Student: How does this minibinder sit on its target, the probable dual specificity protein phosphatase H1 homolog from Fowlpox virus?

Target: MDEKQLYKHIITKSTNTCVKFTPRDITKITDYVYLGNYRNVIELPNKTFFKYIVNVSMLKYKLKRTDITVLHFPLEDNDTVSISKHIDAVTYVLKKCESLKIPVLVHCMAGINRSSAMIMGYLMEIRDKNIPFVIYFLYIYHELKYIRGAFIENKSFLNQIIDKYI

Starting design: MSESEIAENFLRRNRRQFSDPEFMRRLARLFRGRDEEFIRDFFEILHDLFIDVQEFFLGDDPLFSREELRRFFRNVRDRLQALVRE

Folding the sequences together gives this model.
Amino acid sequence: MDEKQLYKHIITKSTNTCVKFTPRDITKITDYVYLGNYRNVIELPNKTFFKYIVNVSMLKYKLKRTDITVLHFPLEDNDTVSISKHIDAVTYVLKKCESLKIPVLVHCMAGINRSSAMIMGYLMEIRDKNIPFVIYFLYIYHELKYIRGAFIENKSFLNQIIDKYI
Amino acid sequence: MSESEIAENFLRRNRRQFSDPEFMRRLARLFRGRDEEFIRDFFEILHDLFIDVQEFFLGDDPLFSREELRRFFRNVRDRLQALVRE
């Protein structure tokens, strides 16, 4: 066993917790990056903070407005799909939005697995490397699960993020 | 390096890291705005993590007693809560 297998053991045991509730509201991740579900998108007010939406659900839709650009990266929520390329594509968009100070909402259908995995991948990319990986990963996972009730409950996605970043 | 050596190095490094004032200040910035219940629960996770690593990889030869780890993480939690209040 190497250090990577030790970290996977640790994170797998520490994140094996029950769903307390499902997310209803948009969660602020950074000043410009936000996490939500499909209902959050269709309920956006006529005047909204967001200029971009990143849709990682399988549902393709058109908004009845021209002030928001929707970028669609369809991703299935199952145990067999690889997510690394989606993380890379979404992270590129989120880094650009952050640097240009463009508000962006990242969502899937339920706001639990697909969009949450994209957010975790993004946060791993921009993290303070002076905080150990295990501490930072567990902090983010438990904070967002505390706020949202459910966060990256797809264990295949969780394992792929661990493998990608350490 | 053996599995037990890797686990021992992890446990010693991470335990020692909490004695570094600069590291504790970085943690305080990370936990800024979090309530005392969340911080308490997080350090319970870290305590359980150390117990699990010792039991799974070190078996009957733990580096630290359960009581020693409890006192240690209680102390770290209390210091972090004080820093967050500043």
């Amino acid at each position: 066993m190497d250090e990577k297998q030790l970290y996977k053991h640790i994170i797998t045991k520490s994140t094996n917790t029950c769903v307390k509730f499902t997310p209803r509201d948009i969660t602020k991740i950074t000043d410009y990056v936000y996490l939500g579900n499909y209902r959050n998108v269709i309920e956006l007010p006529n005047k909204t903070f967001f200029k971009y939406i990143v849709n990682v659900s399988m549902l393709k839709y058109k908004l009845k407005r021209t002030d928001i650009t929707v970028l669609h990266f369809p991703l299935e929520d199952n145990d067999t799909v690889s997510i690394s390329k989606h993380i890379d594509a979404v992270t590129y968009v989120l880094k650009k939005c952050e640097s240009l100070k463009i508000p962006v909402l990242v969502h899937c259908m339920a706001g639990i697995n697909r969009s949450s995995a994209m957010i975790m991948g993004y946060l791993m990319e921009i993290r303070d490397k002076n905080i150990p990986f295990v501490i930072y990963f567990l902090y983010i996972y438990h904070e967002l699960k505390y706020i949202r009730g459910a966060f990256i409950e797809n264990k295949s996605f969780l394992n792929q993020i661990i493998d990608k970043y350490i | 390096m053996s599995e037990s050596e890797i686990a021992e190095n992890f446990l010693r490094r991470n335990r020692r890291q909490f004695s570094d004032p600069e590291f504790m200040r970085r943690l305080a910035r990370l936990f800024r705005g979090r309530d005392e219940e969340f911080i308490r629960d997080f350090f319970e996770i870290l305590h359980d993590l150390f117990i699990d690593v010792q039991e799974f990889f070190l078996g009957d030869d733990p580096l630290f007693s359960r009581e020693e780890l409890r006192r240690f993480f209680r102390n770290v939690r209390d210091r972090l809560q004080a820093l967050v209040r500043e």

Tutor: Binder helices 1 and 3 lie against the target's N-terminal helix, around L6, H9 and I10. Binder helix 2, the following loop and the start of helix 3 cover the target stretch from D128 to Y146. All structures and outcomes here are computed predictions about the interface, not measurements. The starting design is our reference until another beats it.

Student: Binder N14 has no steady contact, F31 touches target Y139, F38 lies against target Y139, H142, E143 and Y146, and L49 meets target I10. How would N14→F + F31→L + F38→T + L49→W fare?

Tutor: Likely far worse than the reference. F14 reaches target I135, L31 keeps its partner and W49 adds target V134, but T38 only grazes target E143. Losing that broad aromatic contact is a plausible cause, though no swap is isolated.

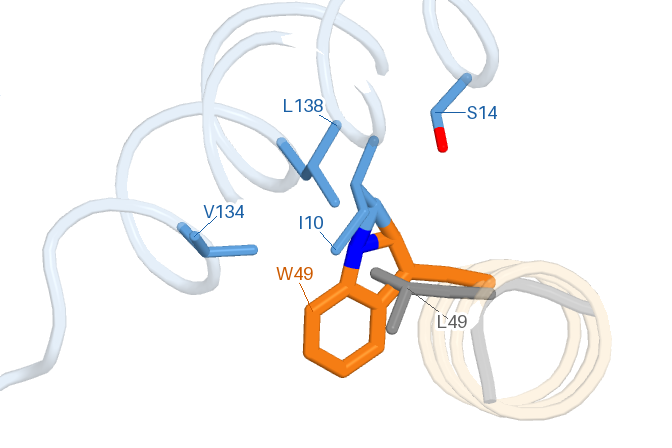
L49→W beside target I10 and V134, with the old side chain gray, the new one orange and target residues blue. In every panel, a dashed line is a polar contact in that particular model; only those that persist from model to model count as bonds in the text.

Student: Binder F23 rests on target P132 and I135. After F23→I, how well does it bind?

Tutor: Probably less well than before. I23 merely brushes target N130 and P132, suggesting that it cannot fill the ring's space.

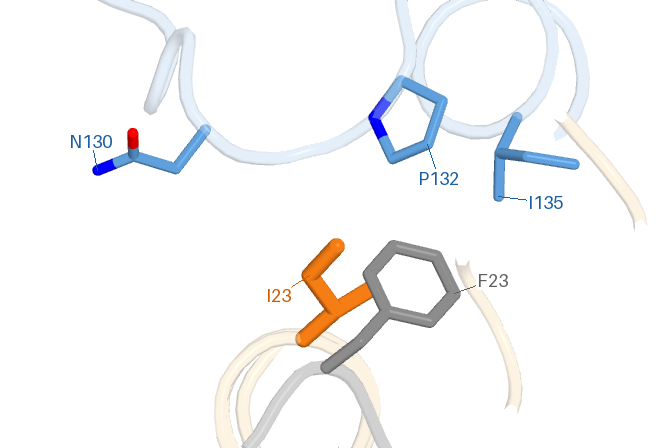
F23→I with target N130, P132 and I135.

Student: Binder D52 hydrogen-bonds to target H9 and forms a salt bridge with target K13. Does D52→Q tighten or loosen binding?

Tutor: It loosens it greatly, by prediction. Neutral Q52 loses both interactions and hardly meets target K13, so the negative charge seems important.

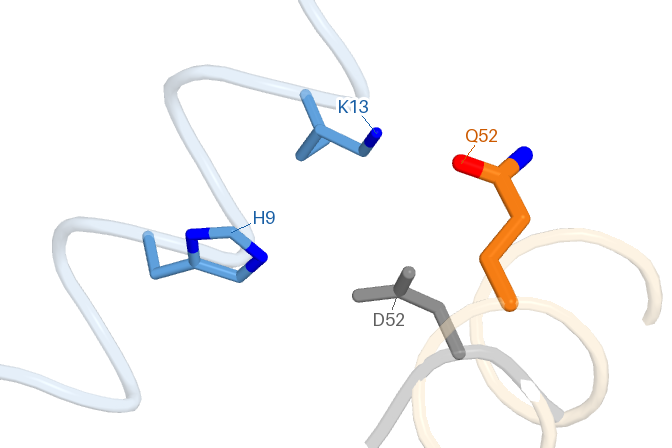
D52→Q with target H9 and K13.

Student: What happens to binding with D52→E, facing that same pair?

Tutor: Predicted binding gets weaker. E52 keeps both interactions, so the contacts don't explain it. The longer side chain may be harder to hold in place.

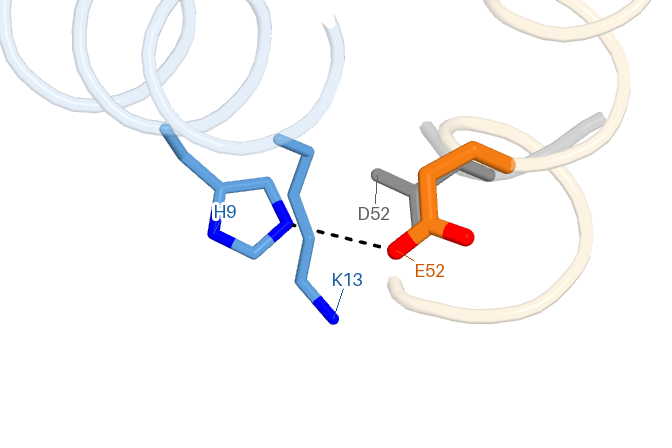
D52→E with target H9 and K13.

Student: Binder F10 nestles against target L6, Y7 and I10. Does F10→Y improve or worsen binding?

Tutor: It improves predicted binding, and this design becomes the reference. Y10 has the same partners, so the gain has no clear explanation, though its hydroxyl may suit a partly exposed spot.

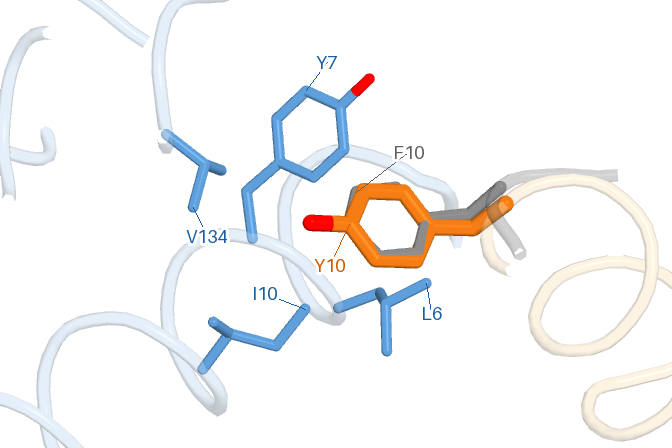
F10→Y with target L6, Y7 and I10.

Student: Binder Y10 holds that patch, Q17 skims target P132 and I135, R26 pairs with target D128 and touches N130, and I45 meets target H142. How would Y10→F + Q17→L + R26→H + I45→T fare?

Tutor: Likely worse than the reference. F10 keeps its partners and L17 settles on target P132, but H26 loses the salt bridge and T45 scarcely reaches target H142. Those losses and the missing tyrosine could all contribute.

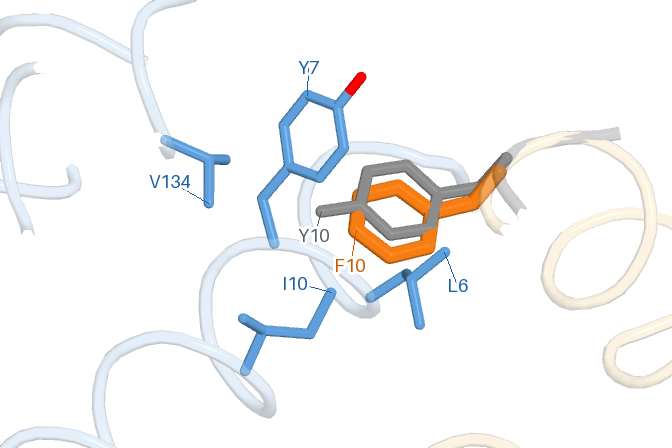
Y10→F with target L6, Y7 and I10.

Student: Binder R13 forms a salt bridge with target E3 and a hydrogen bond with target Y7, while A82 has no steady contact. After Y10→F + R13→E + R26→E + A82→E, how well does it bind?

Tutor: Probably less well than before. F10 adds target V134, but neither E13 nor E82 holds the target. E26 hydrogen-bonds to target N130 yet puts a negative charge near target D128. Reversing charges opposite acidic residues may hurt, alongside undoing the tyrosine.

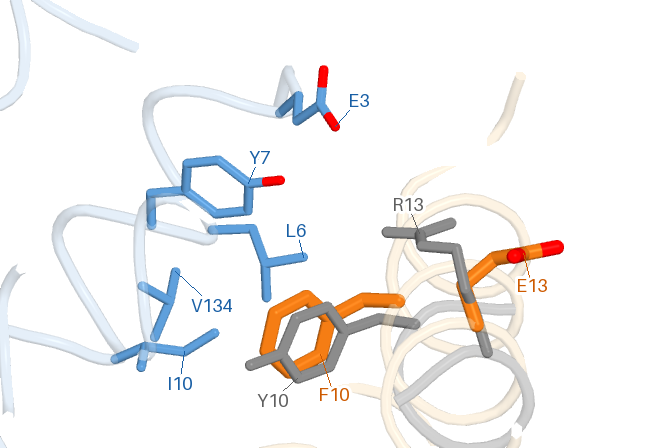
Y10→F + R13→E with target E3, Y7, I10 and V134.

Student: With R13→Q alone, opposite target E3 and Y7, is binding tightened or loosened?

Tutor: Loosened, by the look of the prediction. Q13 just brushes target E3, and losing the salt bridge and hydrogen bond is the likely cost.

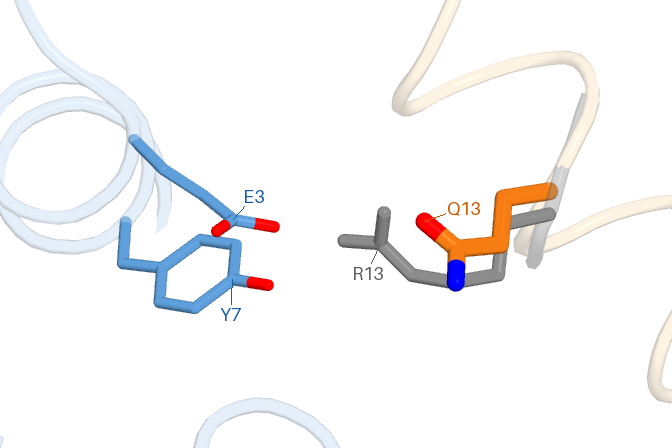
R13→Q with target E3 and Y7.

Student: Binder I45 leans on target H142. What happens if we go with I45→N?

Tutor: Predicted binding gets much weaker. N45 hardly reaches target H142, and binder F38 loses that residue too. A nonpolar side chain here seems to support the surrounding packing.

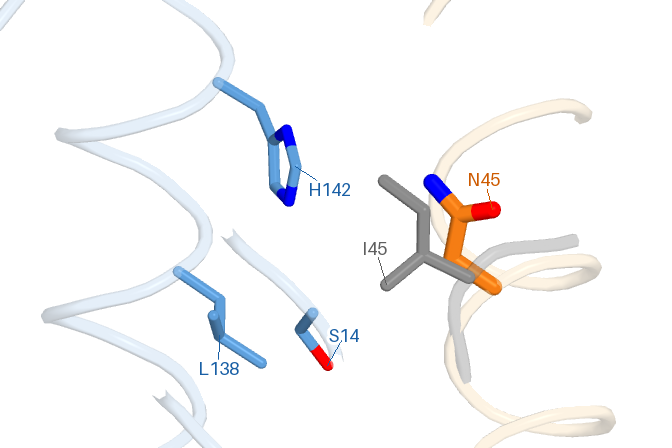
I45→N with target S14, L138 and H142.

Student: Binder Q17 only skims target P132 and I135. Does Q17→L alone improve or worsen binding?

Tutor: It improves predicted binding slightly, and joins Y10 in the reference. L17 sits against target P132, whose nonpolar ring probably suits leucine. A helpful swap can thus hide inside a losing combination.

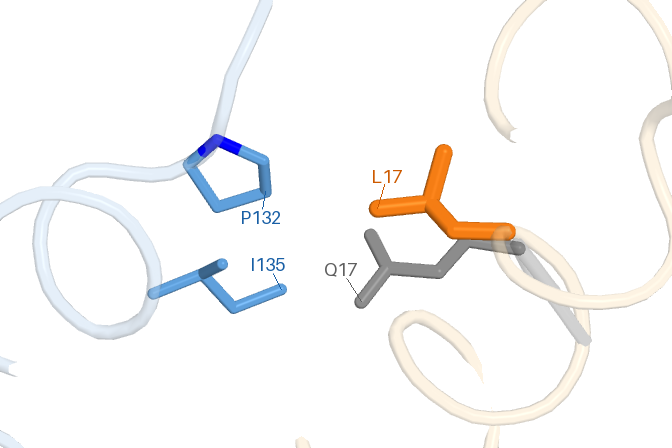
Q17→L with target P132 and I135.

Student: Binder R26 pairs with target D128 and touches N130. How would R26→K fare?

Tutor: Likely on par with the reference, which keeps R26. K26 only grazes target D128, N130 and I131, so this particular salt bridge appears dispensable.

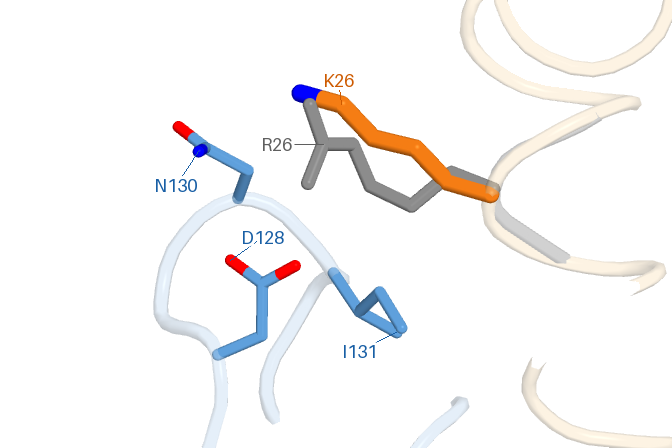
R26→K with target D128, N130 and I131.

Student: Binder M1 has no steady target contact. After M1→Q, how well does it bind?

Tutor: Probably about as well as before, so M1 stays. Q1 is also clear of the target, which likely explains the indifference.

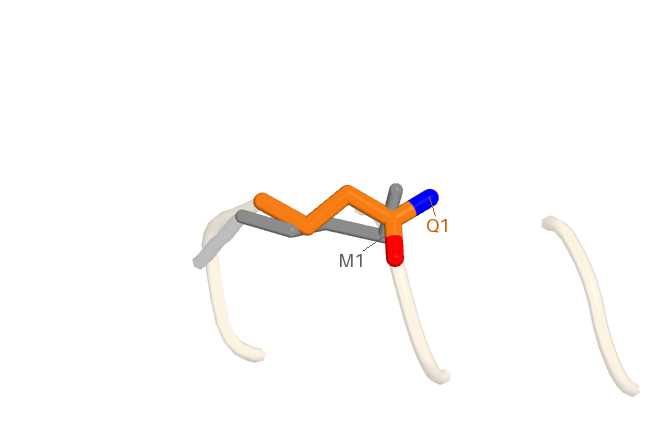
M1→Q, with no target residue close enough to draw.

Student: Binder N14 now brushes target P132 and I135, R34 forms a salt bridge with target E143, L49 touches target I10, and E55 has no steady contact. Does N14→Q + R34→I + L49→I + E55→A tighten or loosen binding?

Tutor: It tightens it, by prediction, and all four swaps enter the reference. Q14 and I49 keep the same partners, and A55 still has none. I34 rests on target E143 without a salt bridge, while binder D35 gains a hydrogen bond to target Y146. The loop may sit better, but no single swap can take the credit.

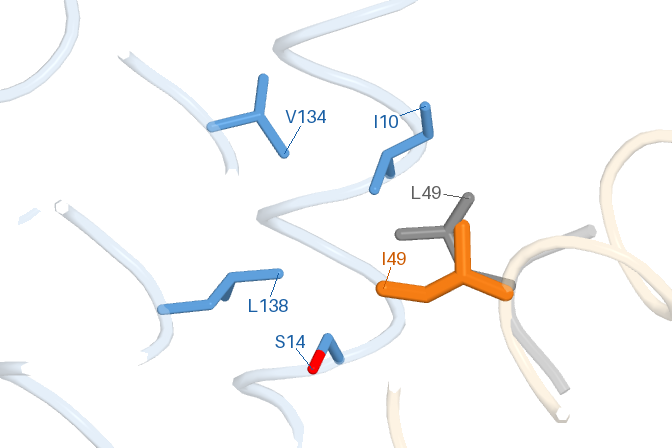
L49→I with target I10, S14, V134 and L138.

Student: Binder I6 touches target M1 and D2, R13 and R26 hold their salt bridges, and E22 has no steady contact. What happens with I6→V + R13→Q + E22→A + R26→H?

Tutor: Predicted binding is roughly unchanged, and the reference stands. Both bridges go and A22 stays clear, while V6 meets target M1, E3 and L6. New packing also appears on target I131, Y139 and Y146. Since R13→Q alone hurts in an earlier design, something here may compensate.

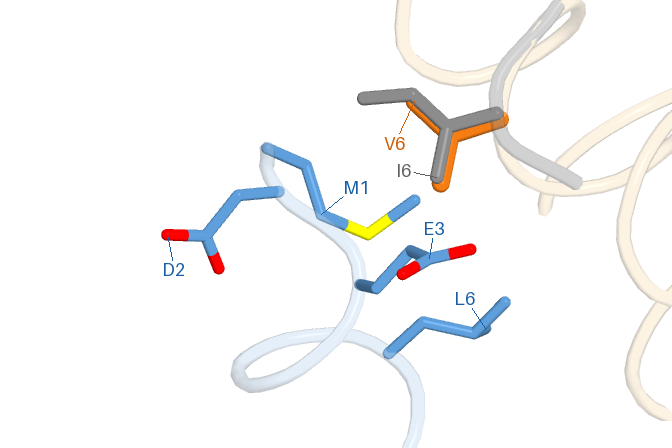
I6→V with target M1, D2, E3 and L6.

Student: Binder L30 lies against target Y136 and Y139, with a backbone hydrogen bond to the latter. Does L30→W improve or worsen binding?

Tutor: It worsens predicted binding. W30 keeps those contacts and adds target I131, but binder I34 loses target E143 and binder V53 loses target L6. The bulky ring may shift how the binder sits.

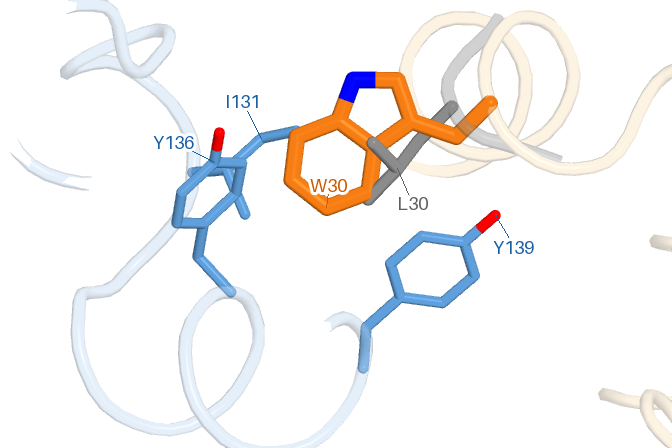
L30→W with target I131, Y136 and Y139.

Student: Binder E3 touches target M1. How would E3→M fare?

Tutor: Likely on par with the reference, so it isn't kept. M3 meets target D2 and L6 instead, and gains and losses elsewhere seem to cancel.

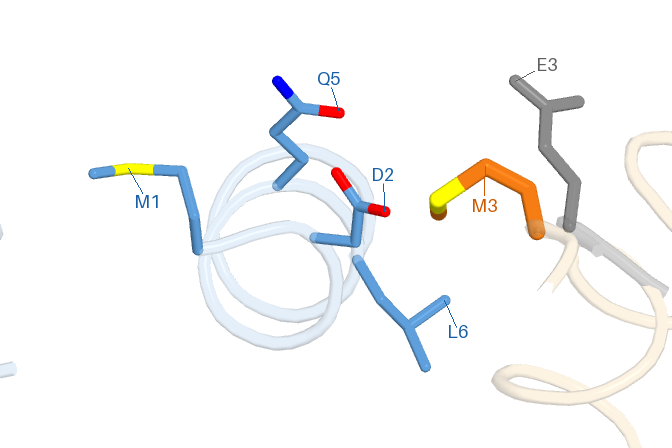
E3→M with target M1, D2 and L6.

Student: Binder L17 rests on target P132. After L17→V, how well does it bind?

Tutor: Probably less well than before. V17 scarcely reaches the proline, and binder D52 loses its bonds to target H9 and K13. Valine is shorter and less suited to helices, and either could matter.

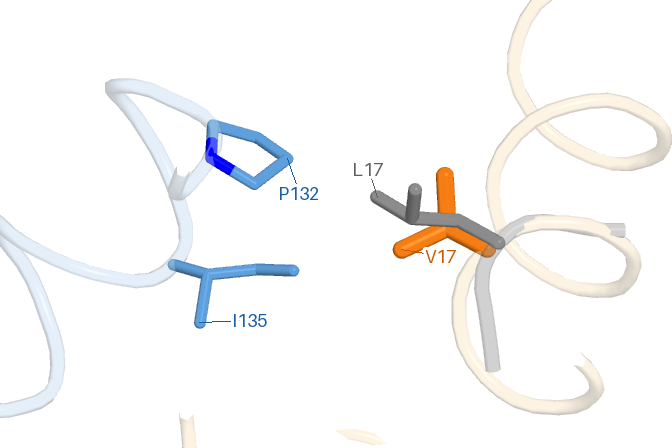
L17→V with target P132 and I135.

Student: Binder Y10 covers target L6, Y7 and I10, I34 touches target E143, D35 hydrogen-bonds to target Y146, and F56 lies on target H9. Does Y10→F + I34→P + D35→P + F56→E tighten or loosen binding?

Tutor: It loosens it, going by the prediction. F10 keeps its partners, P34 moves to target Y139, and E56 bonds with target H9 and K13, but P35 loses the hydrogen bond. A stiffer loop, the missing hydroxyl or the lost ring at 56 could outweigh the new bonds.

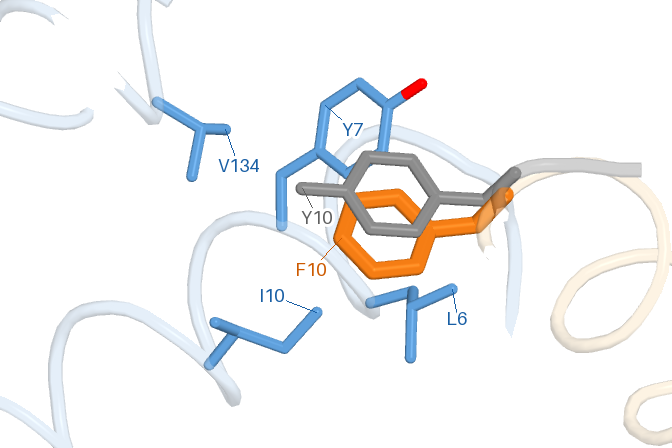
Y10→F with target L6, Y7, I10 and V134.

Student: Which design comes out best overall?

Tutor: The one carrying F10→Y + N14→Q + Q17→L + R34→I + L49→I + E55→A. It is predicted to bind far better than the start, with a confidently modelled interface.

Its sequence: MSESEIAENYLRRQRRLFSDPEFMRRLARLFRGIDEEFIRDFFEILHDIFIDVQAFFLGDDPLFSREELRRFFRNVRDRLQALVRE

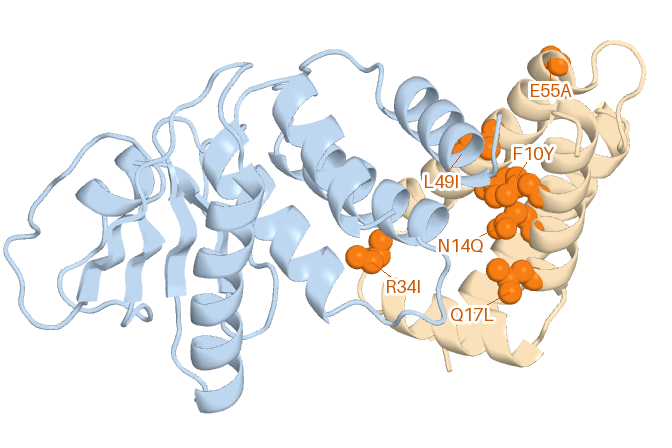
The whole final complex, with the target pale blue, the binder pale orange and side chains that differ from the start as orange spheres.

Student: So what does this target want from a binder?

Tutor: Along the target's N-terminal helix, the predictions favor tyrosine at binder position 10, against target L6, Y7 and I10, and aspartate at 52, facing target H9 and K13. Arginine at 13 suits target E3, though one combination tolerates its loss.

On the other patch, they favor leucine at binder position 17 and phenylalanine at 23 over target P132, leucine at 30 against target Y136 and Y139, and isoleucine at 45 against target H142. Binder F38 makes broad contact and looks worth keeping, while Q14, I34, I49 and A55 are supported only as a set. Binder positions 1 and 3 seem tolerant, and 26 accepts lysine.

The predictions argue against shrinking the side chains at 17 and 23, making 45 polar, putting tryptophan at 30, and neutralizing or lengthening the aspartate at 52. With less certainty, they also disfavor acids at 13 and 26 and prolines at 34 and 35.